Designing a helical minibinder for an HU domain-containing protein from Prosthecochloris

The binding site on this HU domain-containing protein from Prosthecochloris poses a problem of mixed chemistry. It stretches across strands, loops and parts of helices, where nonpolar side chains lie among charged groups and exposed backbone. A 63-residue binder with two helices has to cover the greasy patches while giving the polar groups it buries suitable partners.

Target sequence: MTDQKYTERIARKTALECSEAERVIELFVVGLIGELLRHGVACIRGIGCFELRHVAARRHSGQLMPPSKRIVFMTRPVSGFRCAELLQQVAGVSRDTARTCIRELAASFRSASSAREEFRLDGLGSFILRDGRYRFEPDHALEELFNQGYAHLPPVDVG

Starting binder: MSEKEERKENKEKMIEEILKTAIEILKIIIKLEKKGGEGYPEKIKKLMEWVIALLKEVKELLK

Backbone model:
Amino acid sequence: MTDQKYTERIARKTALECSEAERVIELFVVGLIGELLRHGVACIRGIGCFELRHVAARRHSGQLMPPSKRIVFMTRPVSGFRCAELLQQVAGVSRDTARTCIRELAASFRSASSAREEFRLDGLGSFILRDGRYRFEPDHALEELFNQGYAHLPPVDVG
Amino acid sequence: MSEKEERKENKEKMIEEILKTAIEILKIIIKLEKKGGEGYPEKIKKLMEWVIALLKEVKELLK
């Protein structure tokens, strides 16, 4: 299933049209990426947290592989009220609208997770069932963004 | 304020891990210099680029 369900859920619960709801969530994702860039962590209330992780250089088959960055997802309680504030800031919507958008996004995530269906946030990535586990897979463009500083480092033969 | 504390702890952990990786690479550079072997100066140049990239990230995180 696509992430279109949360767009419809939001439109039903707010004064937003579906296209407006889609744009609001697009801007929210941009805001979350900004949080990841600035702080290494971004959270969505009712879903969990995305964290930027350092991957140390490692040996593989006589080569030393360069360091890199990973984006990982963890289900955990989200403290504070920053999620709604972020959405207000990036999308210019009221507090009540922002809270409703986040609540419906989380509800859509829970529905998709329970049904073992894909849940997708374009620009960030998707949650899919893989090897019996519901896992976050970041978009390739996002991984490229966070790895720009390491992209030019080829493996080195060390013996 | 748990979000603010979490961000600070995450940033500090990231810097620590990056610096640890940079130190490990510097140790490998020292070993290559002592051992010698085919192409070791070029390998050292490449690994110095890795250390520079790591330290650039630390600098960015400290802003």

All structures and outcomes here are computed rather than measured, with each effect inferred by comparing how predicted complexes score. Every variant makes one replacement in the working design, the best binder found up to that point.

1. T21F, in the binder's first helix, scores far below the starting design. The original threonine hydrogen-bonds to target H54 and rests against both that residue and A56. With phenylalanine, the binder can no longer be placed reliably on the target. The ring cannot make the hydrogen bond and is probably too large for the space, so T21 stays.

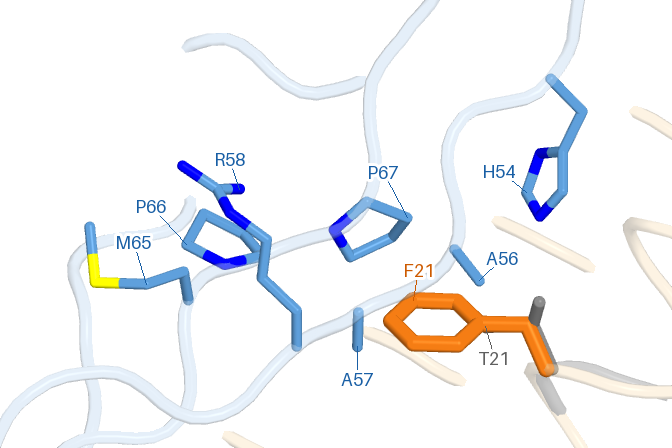
T21F overlaid on the earlier design's pose near target H54, A56 and P67, with the old side chain gray, the new one orange and target residues blue. In every panel, a dashed line is a polar contact in that particular model; a bond that most other predictions lack is treated as absent in the text.

2. With E57K, in the second helix, predicted affinity decreases sharply. The binder's glutamate forms a salt bridge with target K69 and a hydrogen bond with target Y150, lying against both. The lysine variant yields no dependable model of the complex. Setting a positive charge beside K69 plausibly turns attraction into repulsion, and the glutamate is kept.

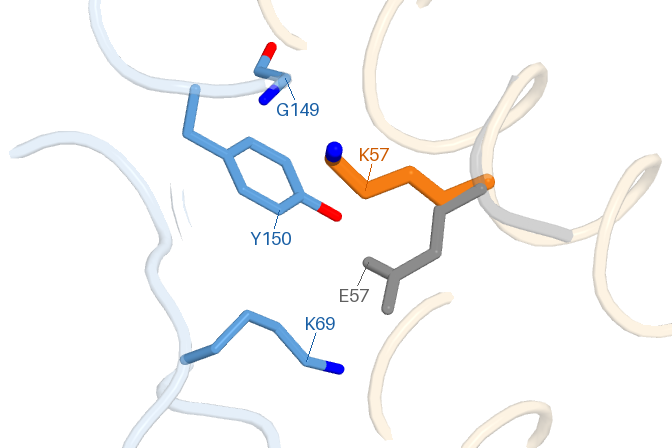
E57K overlaid on the earlier design's pose, beside target K69, G149 and Y150.

3. L54S scores below the working design. This second-helix leucine covers the rings of target P67 and Y150, which serine hardly reaches. Binder T21 picks up contact with P67, but binder E57 loses its hydrogen bond to Y150 and binder M14 parts from target K69. A small polar group seems a poor cover for this nonpolar patch, and leucine remains.

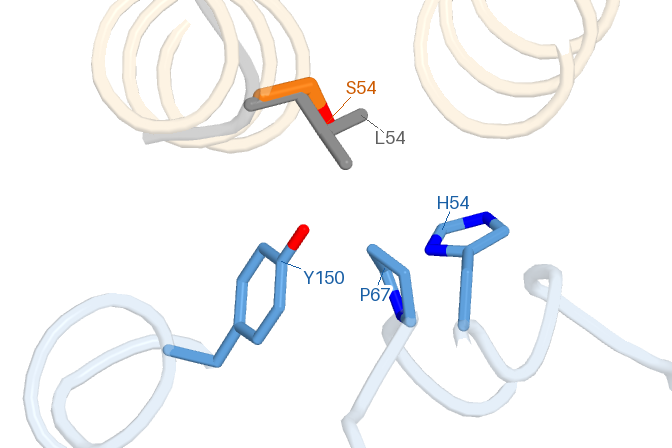
L54S with target H54, P67 and Y150.

4. L47V brings a large decrease in predicted affinity and is discarded. Leucine and valine both touch target V156 from the second helix. Elsewhere, binder I25 gains target A57, while binder M14 loses target L52 and binder K43 no longer leans on target D157. These shifts do not readily explain so large a penalty, though valine is shorter and generally less favorable in a helix.

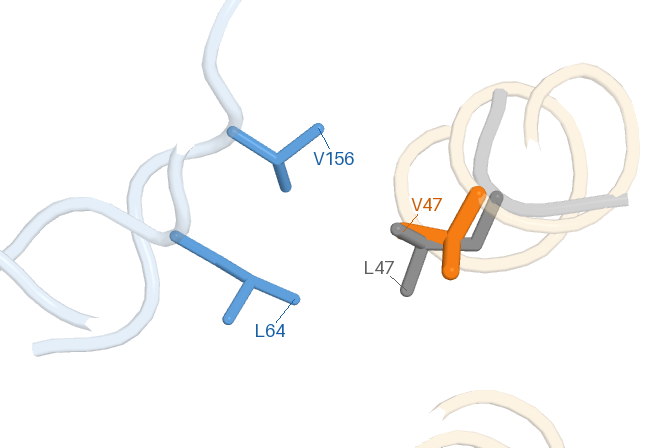
L47V beside target L64 and V156.

5. E6Y, near the start of the first helix, scores above the working design. The glutamate offers a salt bridge to target R76. Tyrosine instead spreads over target strand residues V41, C43, C49 and E51 and loop residues R76 and V78, and it hydrogen-bonds to E51. The binder's N-terminus also gains backbone-to-backbone hydrogen bonds, from M1 to target P77 and S79 and from E3 to S79. Binder E3 stops resting on target R82, and binder M14 loses target H54 and K69. A broad ring with a polar tip appears to suit this partly nonpolar surface, and E6Y enters the working design.

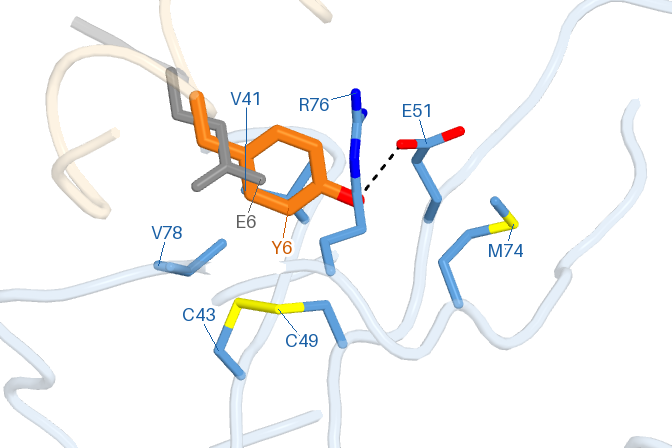
E6Y among target V41, C43, C49, E51, R76 and V78.

6. E3Q leaves predicted affinity essentially unchanged. The binder's glutamate touches target C43 and hydrogen-bonds to the backbone of target R82, whereas glutamine gives up those contacts and lies against target F81. Both keep the backbone hydrogen bond to target S79, which needs no particular side chain and may explain the tolerance. The working design retains E3.

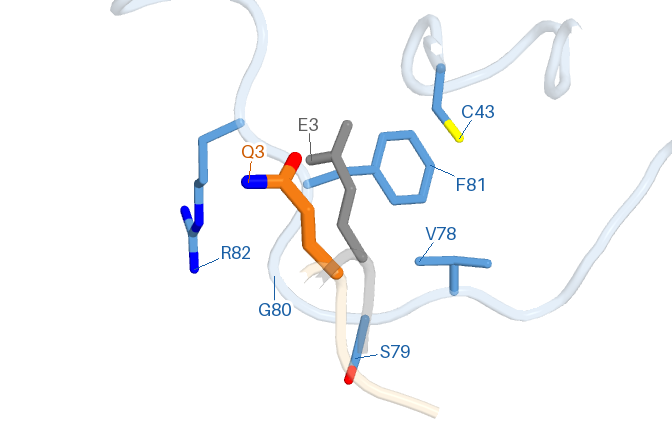
E3Q near target C43, S79, F81 and R82.

7. L47I scores below the working design, so leucine stays. Isoleucine still meets target V156. Binder M14 and I25 gain target H54 and A57 respectively, and binder E57 fits less closely against target K69, leaving no clear cause in the contacts. Isoleucine and valine both branch at the beta carbon, however, which suggests that shape matters here as well as hydrophobicity.

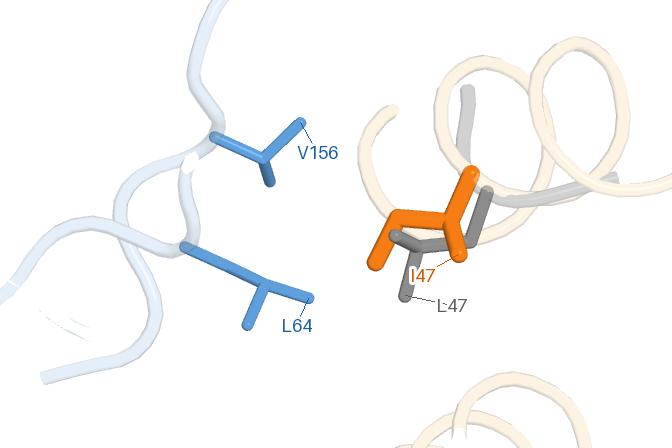
L47I beside target L64 and V156.

8. The charge reversal R7E scores about level with the working design. In the first helix, arginine forms a salt bridge with target E35 and touches target H39 and V41. Glutamate keeps the latter contacts and, although it sits near the similarly charged E35, finds a salt bridge with target R82. Binder N10 also gains a hydrogen bond to the backbone of target G40. With a partner available for either charge, gains and losses may cancel. R7 is kept.

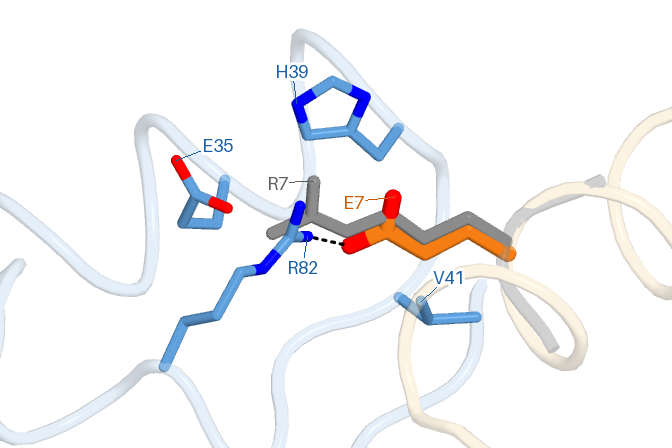
R7E with target E35, H39, V41 and R82.

9. N10V makes no appreciable difference to predicted affinity and is not adopted. In the working design this first-helix asparagine rests against target V41. Valine does the same and also reaches target E51, so a polar side chain seems unnecessary here, and the extra contact brings no evident benefit.

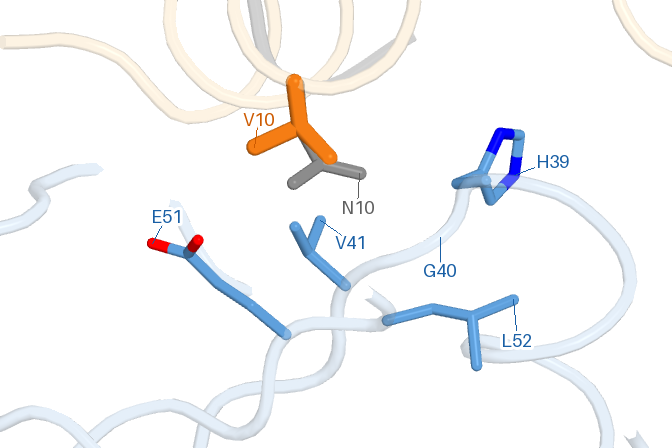
N10V near target G40, V41 and E51.

10. Predicted affinity decreases with Y6V. Valine holds on to target V41 and V78 but loses the tyrosine's contacts with target C43, C49, E51 and R76, including the hydrogen bond to E51. The backbone bonds from binder M1 and E3 to the target loop also disappear. Nonpolar character alone apparently cannot substitute for the ring's reach and hydroxyl, and Y6 stays.

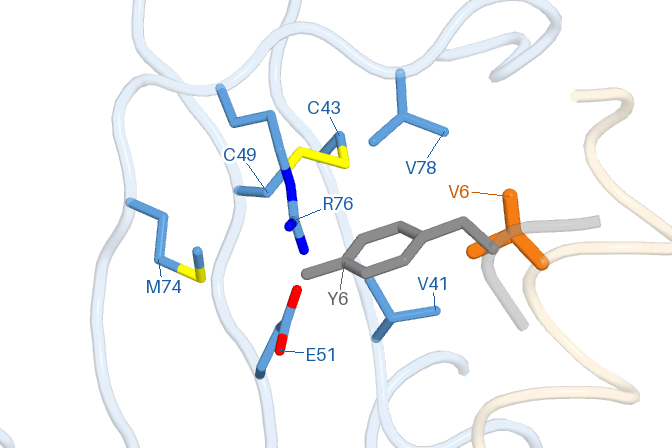
Y6V among target V41, C43, C49, E51, R76 and V78.

11. With W50Y, predicted affinity increases. The tryptophan, in the middle of the second helix, nestles among target A57, L64, M65, P66, P67, L153 and V156. Tyrosine preserves all these contacts and adds hydrogen bonds to the backbone of target L64 and P154. The likely advantage is that it fills the same nonpolar pocket while also satisfying the backbone groups lining it. W50Y joins E6Y in the working design.

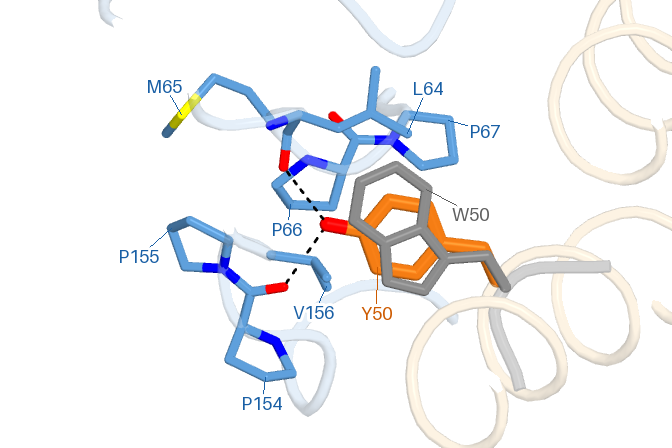
W50Y among target L64, M65, P66, P67, P154 and V156.

12. E49A scores about the same as the working design. The glutamate is next to binder Y50 in sequence but only grazes target L153, as does alanine. Removing the charge and most of the side chain probably matters little because the position is peripheral. E49 is retained.

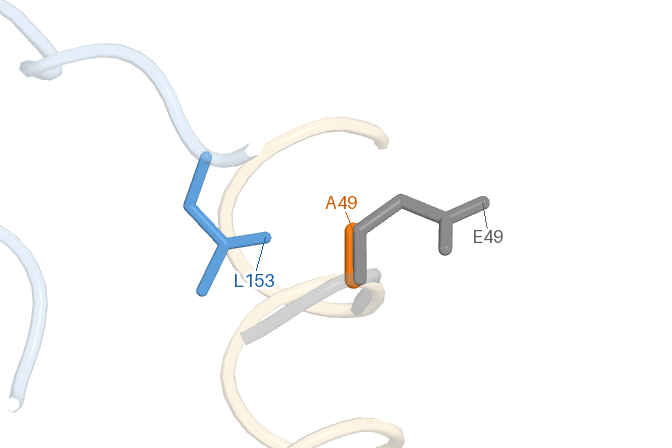
E49A near target L153.

13. For K46V, predicted affinity holds steady. This second-helix lysine lies against target P154 and V156, and valine keeps both contacts. The lysine presumably contributes through the hydrocarbon part of its side chain, with little need for its charge. The replacement is not carried forward.

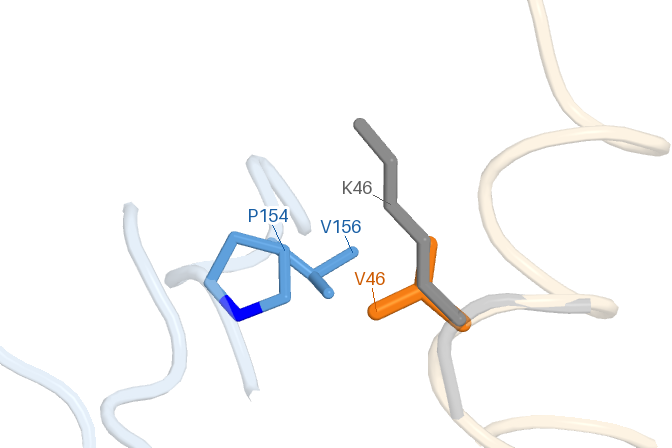
K46V beside target P154 and V156.

14. T21L falls far below the working design in score. The binder adopts a different pose, in which leucine meets target A57 and L64 in place of the threonine's partners, target H54 and A56. Like phenylalanine, leucine adds bulk and removes the hydroxyl that bonds to H54. Either change could be responsible, since these variants do not separate the two. Threonine remains.

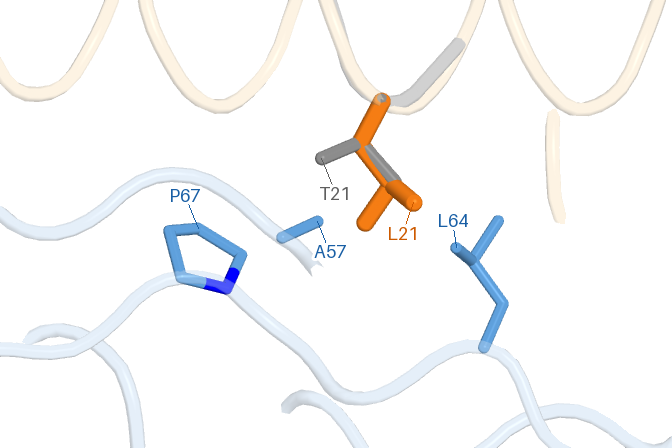
T21L near target A57, L64 and P67, with the old binder overlaid on the new pose.

15. E49L scores on a par with the working design. Leucine, like the glutamate, makes only glancing contact with target L153. Together with the alanine result, this suggests that the position is too far from the target to profit from a nonpolar side chain. E49 stays.

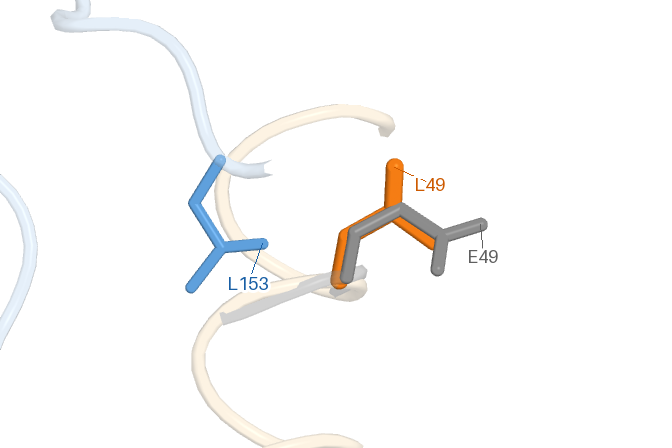
E49L near target L153.

16. Y6Q decreases predicted affinity and is set aside. Glutamine merely brushes target V78 and S79, giving up the tyrosine's broad footprint and its hydrogen bond to target E51. The backbone bonds from binder M1 and E3 are lost again. A side chain capable of hydrogen bonding seems insufficient without a ring to seat it on this surface.

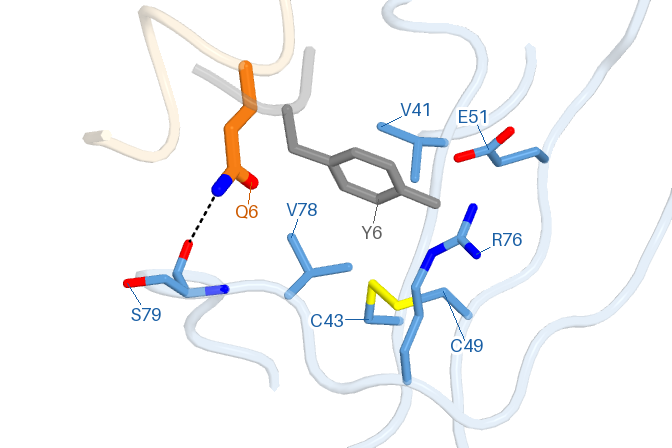
Y6Q near target V41, E51, V78 and S79.

17. K46L produces no meaningful shift in predicted affinity. Leucine touches target P154 and V156, just as lysine and valine do. Side chains of quite different shape and charge can apparently supply this contact, and the working design keeps K46.

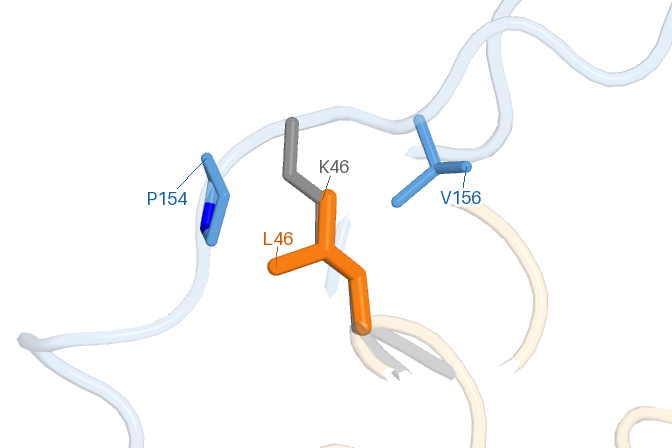
K46L beside target P154 and V156.

18. I18M scores close to the working design. Isoleucine and methionine both lie against target H54 from the first helix. Binder N10 gains hydrogen bonds to the backbone of target G40 and L52, while binder E57 loses its hydrogen bond to target Y150. These changes may offset each other, and I18 is retained.

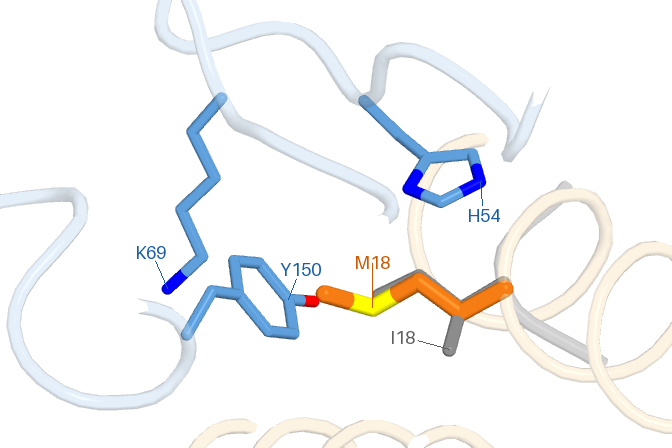
I18M with target H54, K69 and Y150.

19. Y6E, which restores the starting residue, scores below the working design. In place of the tyrosine's extensive contacts, glutamate makes no consistent contact with the target, not even its original salt bridge to target R76. Binder M1 loses its backbone bonds to target P77 and S79, and binder R7 now lies near the positive charge of target R82. This supports the idea that tyrosine both covers the surface and helps position the N-terminus, and Y6 is kept.

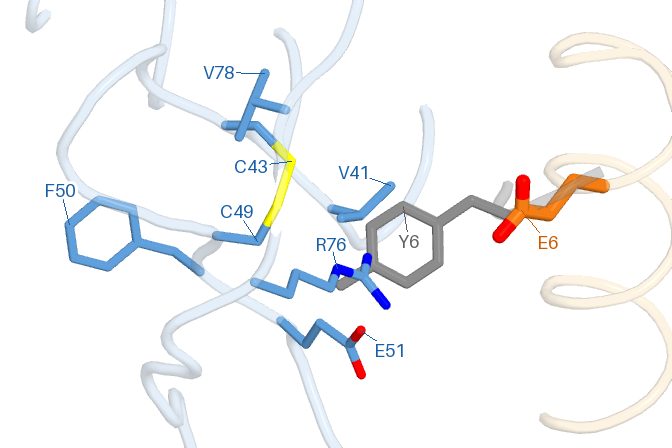
Y6E among target V41, C43, C49, E51, R76 and V78.

The best design overall carries E6Y and W50Y. It scores far above the starting binder, and its interface is predicted with confidence.

Final binder: MSEKEYRKENKEKMIEEILKTAIEILKIIIKLEKKGGEGYPEKIKKLMEYVIALLKEVKELLK

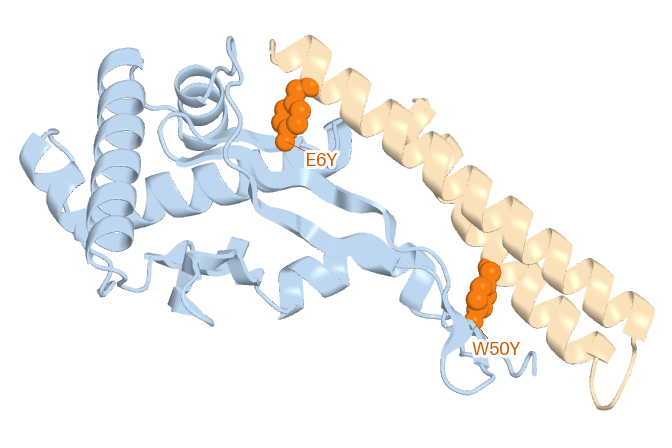
The whole final complex, with the target pale blue, the binder pale orange and the side chains that differ from the start as orange spheres.

For this target, the predictions favor aromatic side chains that combine broad contact with hydrogen bonding. Tyrosine at binder position 6 covers the surface around target V41, C43, C49 and V78 and bonds to E51, while valine, glutamine and glutamate all score lower. Tyrosine at binder position 50 sits between the target's L64–P67 and L153–V156 segments and bonds to the backbone of both.

The modelled interface also prefers a small hydroxyl-bearing threonine at binder position 21, facing target H54, and glutamate at position 57, facing target K69 and Y150. Leucine is favored at binder position 47, against target V156, and at position 54, against target P67 and Y150. Binder positions 3, 7, 10, 18, 46 and 49 tolerate the replacements tried, without gaining from them. The predictions argue against bulky nonpolar residues at binder position 21, a positive charge at 57, beta-branching at 47, a small polar residue at 54 and loss of the ring at 6.